The target was a CN hydrolase domain-containing protein, possibly a single domain of it. Its site combined a largely acidic helical surface with neighbouring loops and strands bearing hydrophobic side chains.

Target sequence: MKIAFVEWPEGLSVDHGEWQRLMCSIQAAEIDLLVTNELPFGRWIADERSFSEDLARYSIDAHERGLEALAALKLPAIISSRPIWYNERLVNEAFVLEHGYVRALHRKQYFPSEPGWYEDDWFVGDGSGFAVNEVLGIKVGILLCTEAMFNEHARAYGKQEASLIIIPRATGRDTTMWKTAAAMASLVSGAYVVSSNRTGRSKSGTVFGGRGFAYAPEGQMLTQTSKANTLQVFELDLALSDAARRSYPCYVSELN

The binder was a 125-residue nanobody with this starting sequence: QVQLQESGGGLVQPGGSLRLSCAASGFRLGRYSMSWVRQAPGEGREWVSYIFQATSTKYYADSVKGRFTIARDNVKNTLYLLMDSLKSDDTAVYYCARLKQFPLGPVLDEDIDVWGQGTQVTVSS

Co-folded model of the target and the binder:
């Protein structure tokens, strides 16, 4: 199974030529699963300190148009995230587009609140747990950006037999802590870990560092994106993840 | 307390027009994706149209494209289906529905968490 991950720019619009170039690159790669960065379309609205109904509606609309553009790629599956009203509150929802059908996978529960990332003022958690979902017959766990720092969920995903953990991000220049979190996640779960990230500069000057990356089960980095190579692909082998789950440290039982 | 109530059905000649209304109560209609679904006598349910949470995104079944328009008035908390150029094949009970999940393409019964009572549309000469 071929899995692709990316670094897509701040302010990405499906109506512009940049989307056409990205689409051609994706289709040429003949991939099974595409993973995007967190909230990939339009401007990063959490750049603004205070919630705005108009900006929330703008972002929802951009991601509804983005969903149509993603569907037009005709890939077997795409995992992304979107702003959406859920029980009349704004949530950050990870979803899969699989065989022309959209399913919710996870809603973000942990939010930062700092300049450039005022997510706690925009989004709410719905109290839902961190559950594995099946995508293309593989078990997948989601950790949206900041949630990667709650590494106990990666361990728990491994106990649910996840083969892949996905970490969509919108993070800054320094990738050191994110690579550390992802490597540890792969080690404690026995899963592959893949992370796409936003790149560019927001209206207020917030910098997103790009550098999507992937880790094999046991903590080895496979590859990463760059400005020159904004799309990367790796092969997922279920047998390697199964073997890693039976190896140290995955076989060590949890205390109860 | 969450309710959907359709109105505006009736008898109309082929080529005629109708406007269906769906009054929502107990929730803000503009926070949800909404759908129209119909059921002809002796047949299964058929998705007609849906509108996303943003008002600019609307989908139509191929059988109604160019003839039907879905619309929403958030002030009146009401969903509409504007039906033009009606055909005998459009004869059905029309249901307003609130979506809990939304595929790109046909709306399935599992995507719906609130159903209206239905309103009969009959197209005959």
């Amino acid at each position: 199974m071929k899995i692709a991950f990316v670094e897509w720019p701040e302010g990405l619009s499906v109506d512009h030529g940049e989307w056409q170039r990205l689409m051609c690159s994706i289709q040429a790669a003949e991939i099974d699963l595409l993973v995007t960065n967190e909230l990939p379309f339009g401007r990063w609205i959490a750049d603004e300190r205070s919630f705005s109904e108009d900006l929330a509606r703008y972002s929802i609309d951009a991601h509804e148009r983005g969903l149509e553009a993603l569907a037009a790629l005709k890939l077997p599956a795409i995992i992304s995230s979107r702003p959406i009203w859920y029980n009349e509150r704004l949530v950050n929802e990870a979803f899969v587009l699989e065989h022309g059908y959209v399913r919710a996978l996870h809603r973000k529960q942990y939010f930062p609140s700092e300049p450039g990332w005022y997510e706690d003022d925009w989004f709410v958690g719905d109290g839902s747990g961190f559950a594995v979902n099946e995508v293309l017959g593989i078990k997948v766990g989601i950790l949206l950006c900041t949630e990667a720092m709650f590494n106990e969920h990666a361990r728990a995903y491994g106990k649910q037999e996840a083969s892949l953990i996905i970490i969509p991000r919108a993070t800054g220049r320094d990738t050191t802590m994110w690579k550390t979190a992802a490597a540890m996640a792969s080690l404690v779960s026995g899963a592959y870990v893949v992370s796409s990230n936003r790149t560019g500069r927001s209206k207020s000057g917030t910098v997103f560092g790009g550098r999507g990356f992937a880790y094999a089960p046991e903590g080895q980095m496979l590859t990463q994106t760059s400005k020159a190579n904004t799309l990367q692909v790796f092969e997922l082998d279920l047998a390697l993840s199964d073997a890693a789950r039976r190896s140290y440290p995955c076989y060590v039982s949890e205390l109860n | 307390q969450v309710q959907l109530q359709e109105s505006g059905g009736g008898l109309v000649q082929p080529g005629g027009s109708l406007r269906l209304s769906c009054a929502a109560s107990g929730f803000r209609l503009g926070r949800y994706s909404m759908s129209w679904v119909r059921q002809a006598p002796g047949e299964g349910r058929e998705w007609v149209s849906y509108i996303f949470q943003a008002t600019s995104t609307k989908y139509y079944a191929d059988s109604v494209k160019g003839r039907f328009t879905i619309a929403r008035d958030n002030v009146k908390n009401t969903l509409y289906l504007l039906m033009d150029s009606l055909k005998s094949d459009d004869t059905a009970v029309y249901y307003c529905a609130r979506l809990k999940q939304f595929p790109l393409g046909p709306v399935l019964d599992e995507d719906i968490d609130v159903w209206g009572q239905g309103t009969q549309v009959t197209v005959s000469s």

Residues are numbered sequentially along each chain, not by an antibody scheme. Every structure and binding outcome here came from computation, not experiment.

At the start, CDR1 lay against target Glu53, Trp85 and Glu88. CDR2 faced the helical residues Asp61, Glu64 and Glu68, and CDR3 reached the area around Leu67, Ile84 and Val102. Each trial was compared with its parent, the best design up to that point.

## Trial 1: F102L

F102L, in CDR3, was predicted to be harmless. Binder Phe102 had rested on target Arg82 and Ile84, whereas the smaller leucine only grazed Leu67, Arg82 and Val102. Elsewhere, binder Thr57 gained contact with target Glu68. The aromatic ring seemed dispensable, but removing it brought no advantage and the parent was kept.

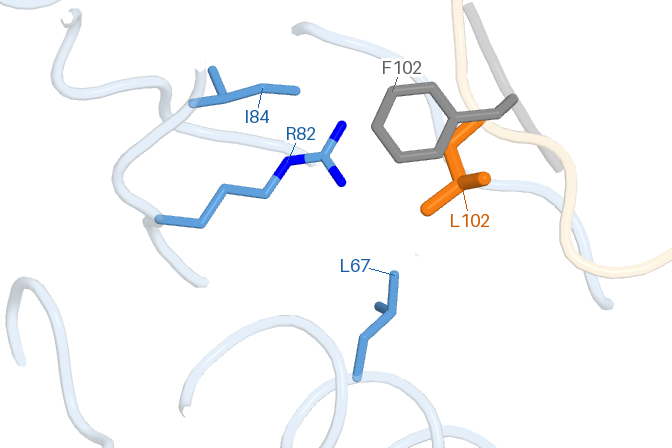
F102L near target Leu67, Arg82 and Ile84, with the old side chain in gray, the new one in orange and target residues in blue. In every panel, a dashed line is a polar contact in that particular model; the text counts only contacts that most of the models share.

## Trial 2: Y59W

With Y59W in CDR2, the nanobody was predicted to bind worse. Binder Tyr59 had lain against target Glu68 and hydrogen-bonded to it. Tryptophan is bulkier and lacks the hydroxyl, either of which may have mattered, but the variant could not be placed reliably enough to tell. The change was dropped.

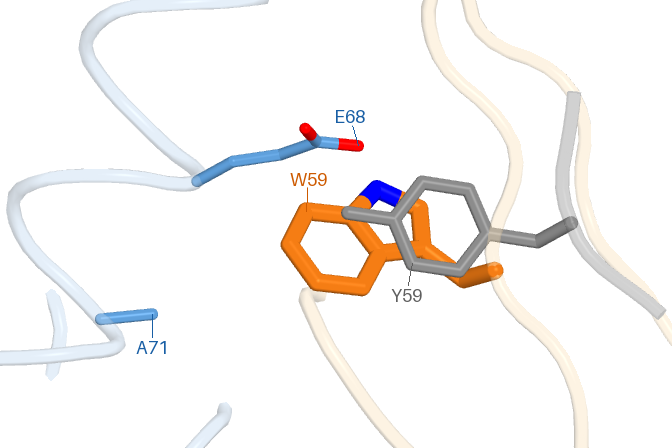
Y59W with target Glu68 and Ala71.

## Trial 3: T57L

The CDR2 change T57L was predicted to be helpful. Binder Thr57 had hydrogen-bonded to target Glu64, while leucine packed against both Glu64 and Glu68. Binder Tyr32 also gained a hydrogen bond to target Glu88. Glutamate has a nonpolar stem beneath its charged tip, which probably suited leucine. This variant became the parent.

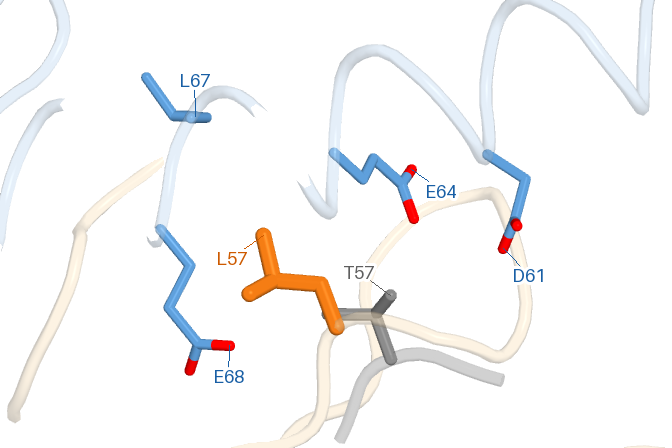
T57L among target Asp61, Glu64, Leu67 and Glu68.

## Trial 4: S56A

S56A, also in CDR2, made the design far less likely to bind, by the model. Binder Ser56 had hydrogen-bonded to target Asp61 and touched Arg65. No dependable pose emerged with alanine, so the importance of the missing hydroxyl could only be inferred. Serine stayed.

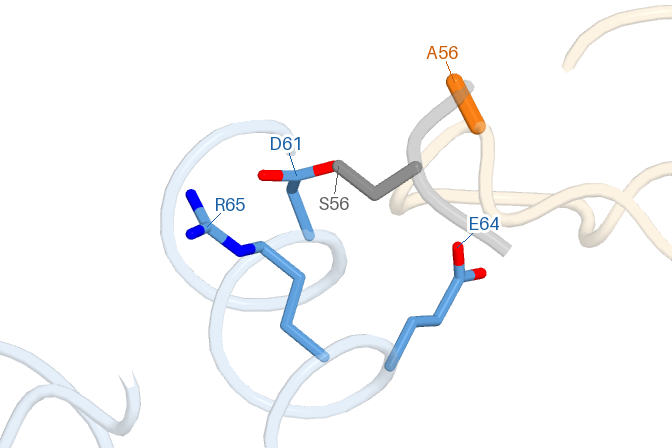
S56A laid onto the parent's pose, with target Asp61, Glu64 and Arg65.

## Trial 5: Y32P

In CDR1, Y32P was predicted to be severely damaging and was discarded. Binder Tyr32 had donated a hydrogen bond to target Glu88, and the variant's placement was uncertain. Proline restricts the backbone and lacks an amide hydrogen, so it may have distorted the loop beyond simply removing a contact.

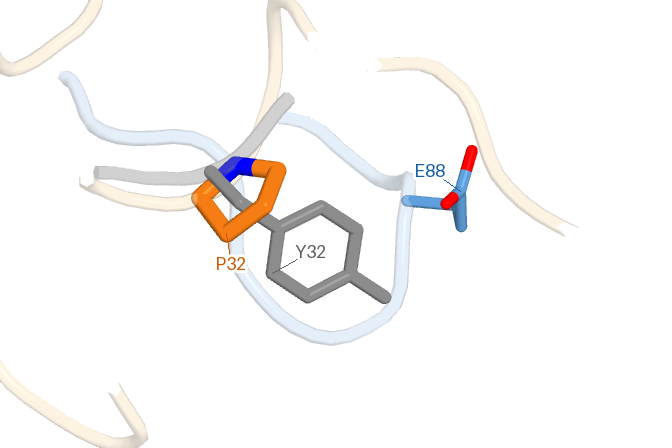
Y32P laid onto the parent's pose, beside target Glu88.

## Trial 6: T55S and F102L

Together, T55S in CDR2 and F102L in CDR3 were predicted to be advantageous, and both were carried forward. Binder Thr55 had only brushed target Asp61 and Glu64. Serine settled against both, with side-chain and backbone hydrogen bonds to Glu64, while binder Leu102 lost phenylalanine's contact with target Ile84.

Binder Arg28, Ala54 and Leu57 gained contacts with target Glu88, Ile60 and Arg65, respectively, and binder Ser56 lost its bond to Asp61. Since F102L had been neutral earlier, T55S was the likelier contributor, though it was never tried alone.

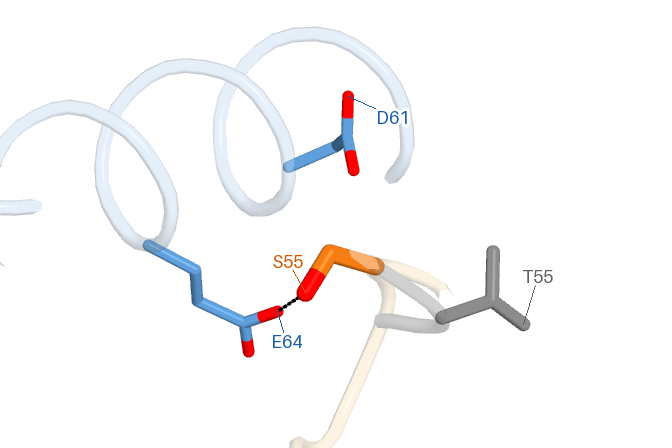
T55S beside target Asp61 and Glu64.

## Trial 7: L108Y

L108Y, in CDR3, was predicted to be tolerated, without benefit. Binder Leu108 had made no consistent contact with the target, and tyrosine only just reached target Tyr101. The position was probably too peripheral for a larger ring to matter, and the parent stood.

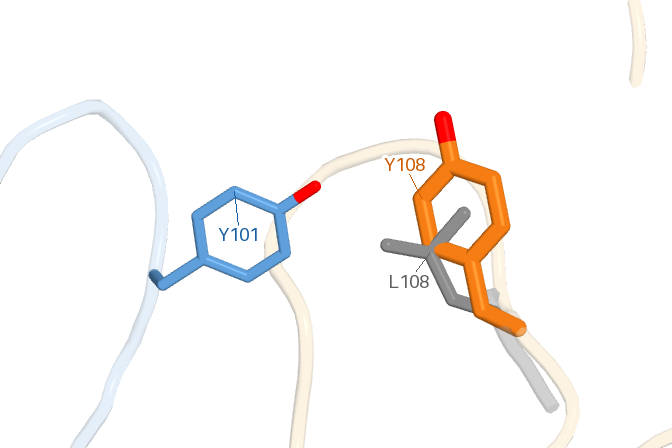
L108Y near target Tyr101.

## Trial 8: R31I

The variant carrying R31I in CDR1 was predicted to bind worse. Like binder Arg31, isoleucine lay against target Trp85 and Glu88, but it lost the salt bridge to Glu53 and the hydrogen bond to the Glu88 backbone. Nonpolar contact apparently could not replace arginine's charged tip, and Arg31 was retained.

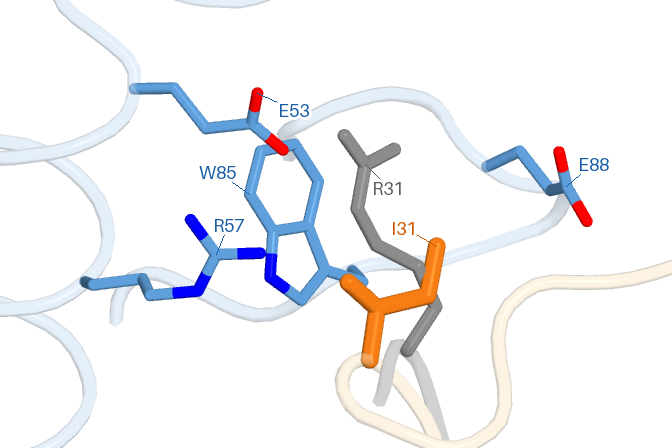
R31I with target Glu53, Arg57, Trp85 and Glu88.

## Trial 9: F52S

By the model, F52S in CDR2 made the nanobody more likely to bind. Binder Phe52 had simply leaned on target Glu64, whereas serine kept that contact and added a hydrogen bond. Binder Ser56 gained hydrogen bonds to target Asp61 and Glu64, as binder Ser55 gave up its bonds to Glu64 and its packing against Asp61. A small hydroxyl side chain plausibly fitted this acidic patch better than a bulky ring. The change was carried forward.

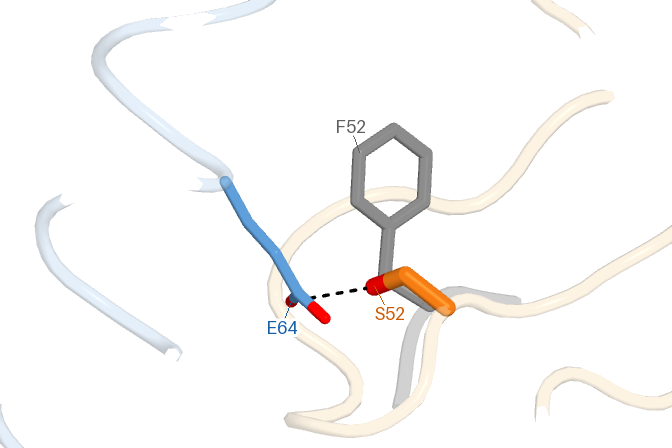
F52S beside target Glu64.

## Trial 10: L104D

The CDR3 change L104D was predicted to be very harmful and was not kept. Binder Leu104 had sat on target Leu67 and Val102, but aspartate left them and touched Tyr101 instead. Burying a carboxylate against nonpolar side chains is costly, which probably explained the loss of this hydrophobic contact.

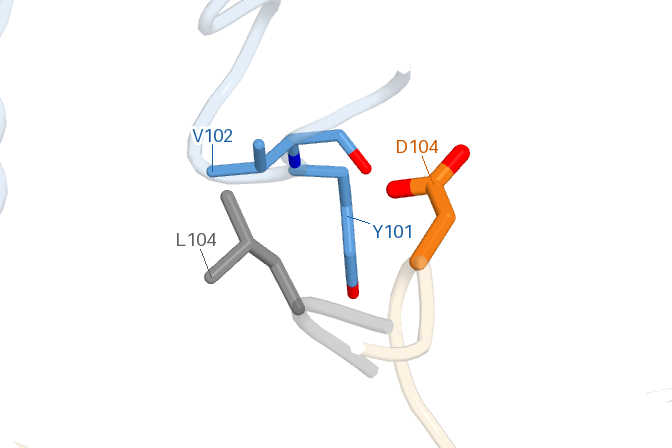
L104D with target Tyr101 and Val102, the parent laid onto the new pose.

## Trial 11: Y32K and S52N

With Y32K in CDR1 and S52N in CDR2, the design was predicted to bind about as well as the parent, which was kept. Binder Lys32 lost tyrosine's contact with target Glu88, while binder Asn52 hydrogen-bonded to target Asp61 as well as Glu64.

The pose shifted. Binder Arg28 lost its backbone bond to target Glu88 and formed a salt bridge with Glu53, but also approached the like-charged Arg57. Gains and losses may have cancelled, and neither change could be judged separately. Still, the result suggested that proline's earlier cost involved more than the lost Tyr32 contact.

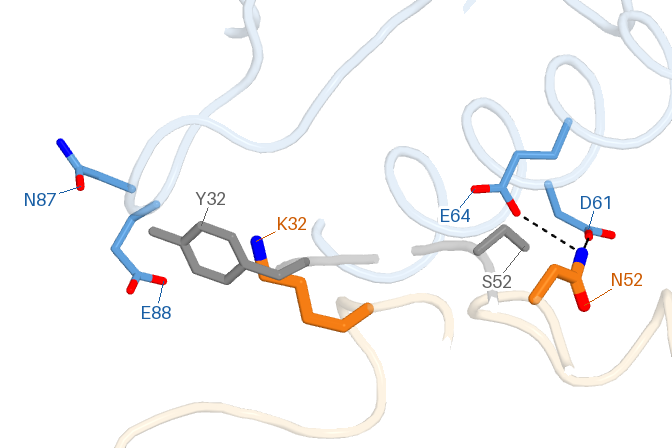
S52N and Y32K with target Asp61, Glu64, Asn87 and Glu88.

## Trial 12: F27N and L57K

Pairing F27N in CDR1 with L57K in CDR2 was predicted to be harmful, and neither was retained. Binder residue 27 only skimmed target Glu88 before and after. Binder Lys57 formed a salt bridge with target Glu68, but gave up leucine's contact with Glu64 and came close to the positive Arg65. Binder Ser56 also lost some contact with Glu64. Charge repulsion may have outweighed the salt bridge, although an effect of F27N could not be excluded.

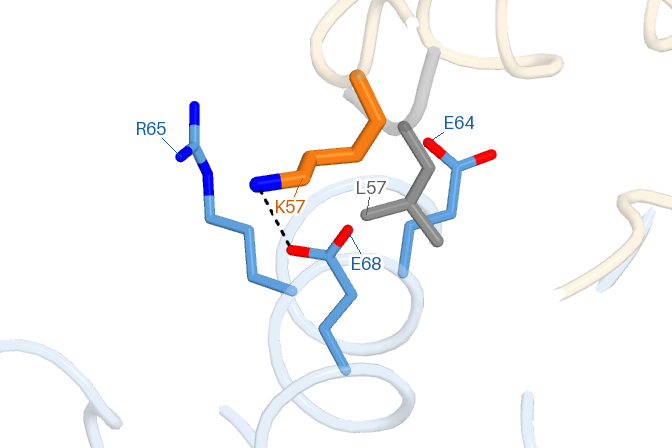
L57K among target Glu64, Arg65 and Glu68.

## Trial 13: Q101T

After Q101T in CDR3, the nanobody was predicted to bind better, and this variant became the parent. Binder Gln101 had lightly touched target Val102, Arg103 and Ala104, and threonine made no lasting contact. Target Ile84 now met binder Leu102 in place of Gln53. These contacts did not clearly explain the gain, which may have come from the loop's shape.

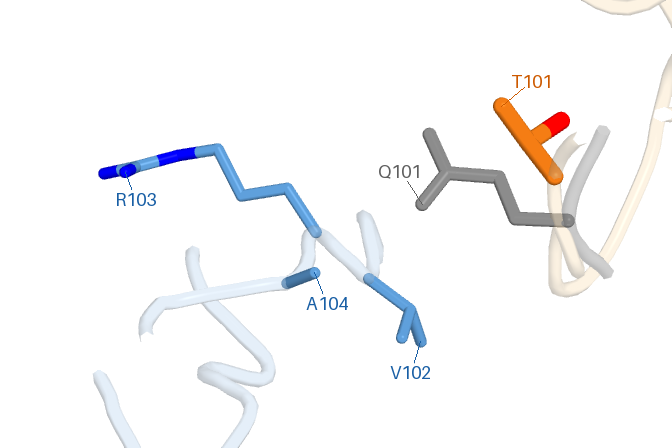
Q101T near target Val102, Arg103 and Ala104.

## Trial 14: S56R

S56R, in CDR2, left the design less likely to bind, by the model. Arginine made a salt bridge with target Asp61, but lost serine's side-chain hydrogen bond to Glu64 and lay near the like charge of Arg65. Binder Tyr59 also lost its bond to target Glu68. Taken with S56A, this suggested a need for a side chain both small and polar, and Ser56 remained.

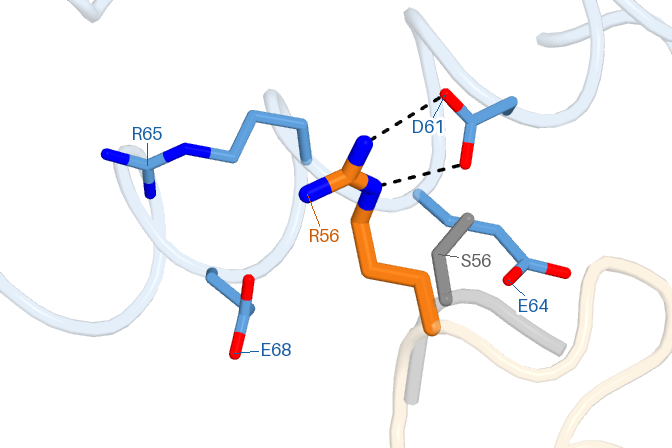
S56R with target Asp61, Glu64, Arg65 and Glu68.

## Trial 15: S52D

The CDR2 change S52D was predicted to be highly damaging and was rejected. Binder Ser52 had hydrogen-bonded to target Glu64. With aspartate the nanobody adopted a different pose, pairing the new residue with target Arg82, close to the negative Glu93. Unlike phenylalanine, serine or asparagine, aspartate would be expected to repel Glu64, which may have driven the move.

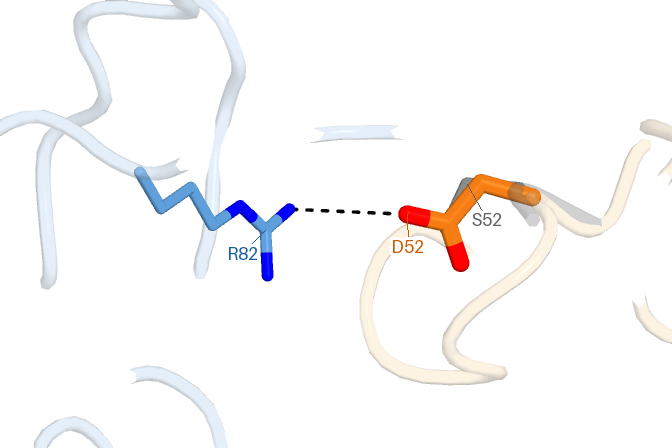
S52D with target Arg82, the parent laid onto the new pose.

## Trial 16: L102Y

In CDR3, L102Y was predicted to be harmless but no improvement, so leucine stayed. Tyrosine preserved leucine's contacts with target Arg82 and Ile84 and added a hydrogen bond to the Trp85 backbone. That bond may only have repaid the cost of taking the hydroxyl out of water.

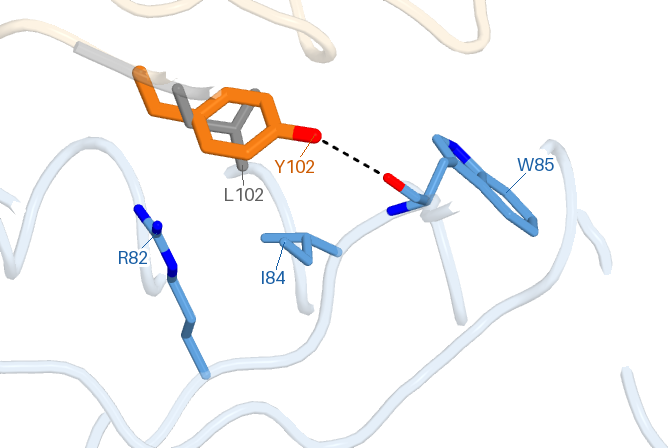
L102Y beside target Arg82, Ile84 and Trp85.

## Trial 17: A54R

With A54R in CDR2, the nanobody was predicted to bind far worse, and the parent was kept. Binder Ala54 had nestled against target Ile60 and Asp61, with a backbone hydrogen bond to Glu64. The variant gave no trustworthy pose. Arginine was probably too large for the space, despite the nearby acidic residues.

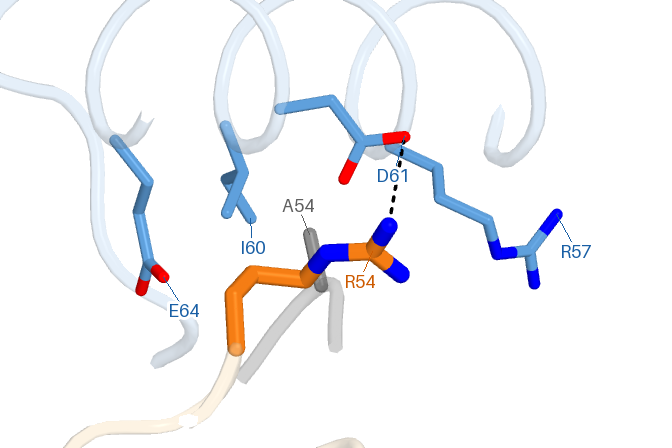
A54R with target Arg57, Ile60, Asp61 and Glu64.

## The best design and what the predictions favored

The best design came from trial 13 and carried F52S, T55S, T57L, Q101T and F102L. It was predicted to bind far better than the start, and its interface was modelled with confidence.

Final sequence: QVQLQESGGGLVQPGGSLRLSCAASGFRLGRYSMSWVRQAPGEGREWVSYISQASSLKYYADSVKGRFTIARDNVKNTLYLLMDSLKSDDTAVYYCARLKTLPLGPVLDEDIDVWGQGTQVTVSS

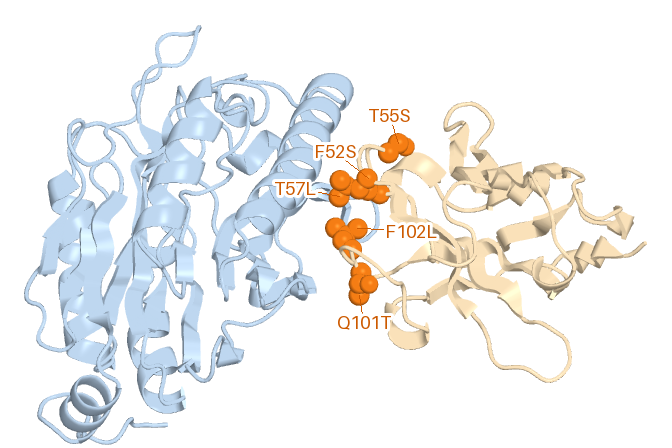
The whole final complex, with the target in pale blue, the binder in pale orange and side chains that differ from the start as orange spheres.

The predictions favored a compact CDR2 rich in hydrogen-bond donors around target Asp61 and Glu64. That meant serines at binder positions 52 and 56, probably also at 55, and a small residue at 54, with Gln53 bridging target Glu64 and Trp85. Binder Leu57 covered the stems of target Glu64 and Glu68, and Tyr59 supplied a hydrogen bond to the latter.

In CDR1, they favored arginine at 31 for its reach to target Glu53, while binder Arg28, which was never varied, and Tyr32 met target Glu88. In CDR3, they favored a hydrophobic residue at 104 against target Leu67 and Val102, and threonine over glutamine at 101. Binder position 102 accepted leucine, phenylalanine or tyrosine.

The predictions argued against negative charge at binder positions 52 and 104, proline at 32, extra bulk at 54 or 59, and removal of the hydroxyl at 56. Although the site was largely acidic, variants that placed a long positive side chain near target Arg65 were predicted to bind worse, even when they formed a new salt bridge.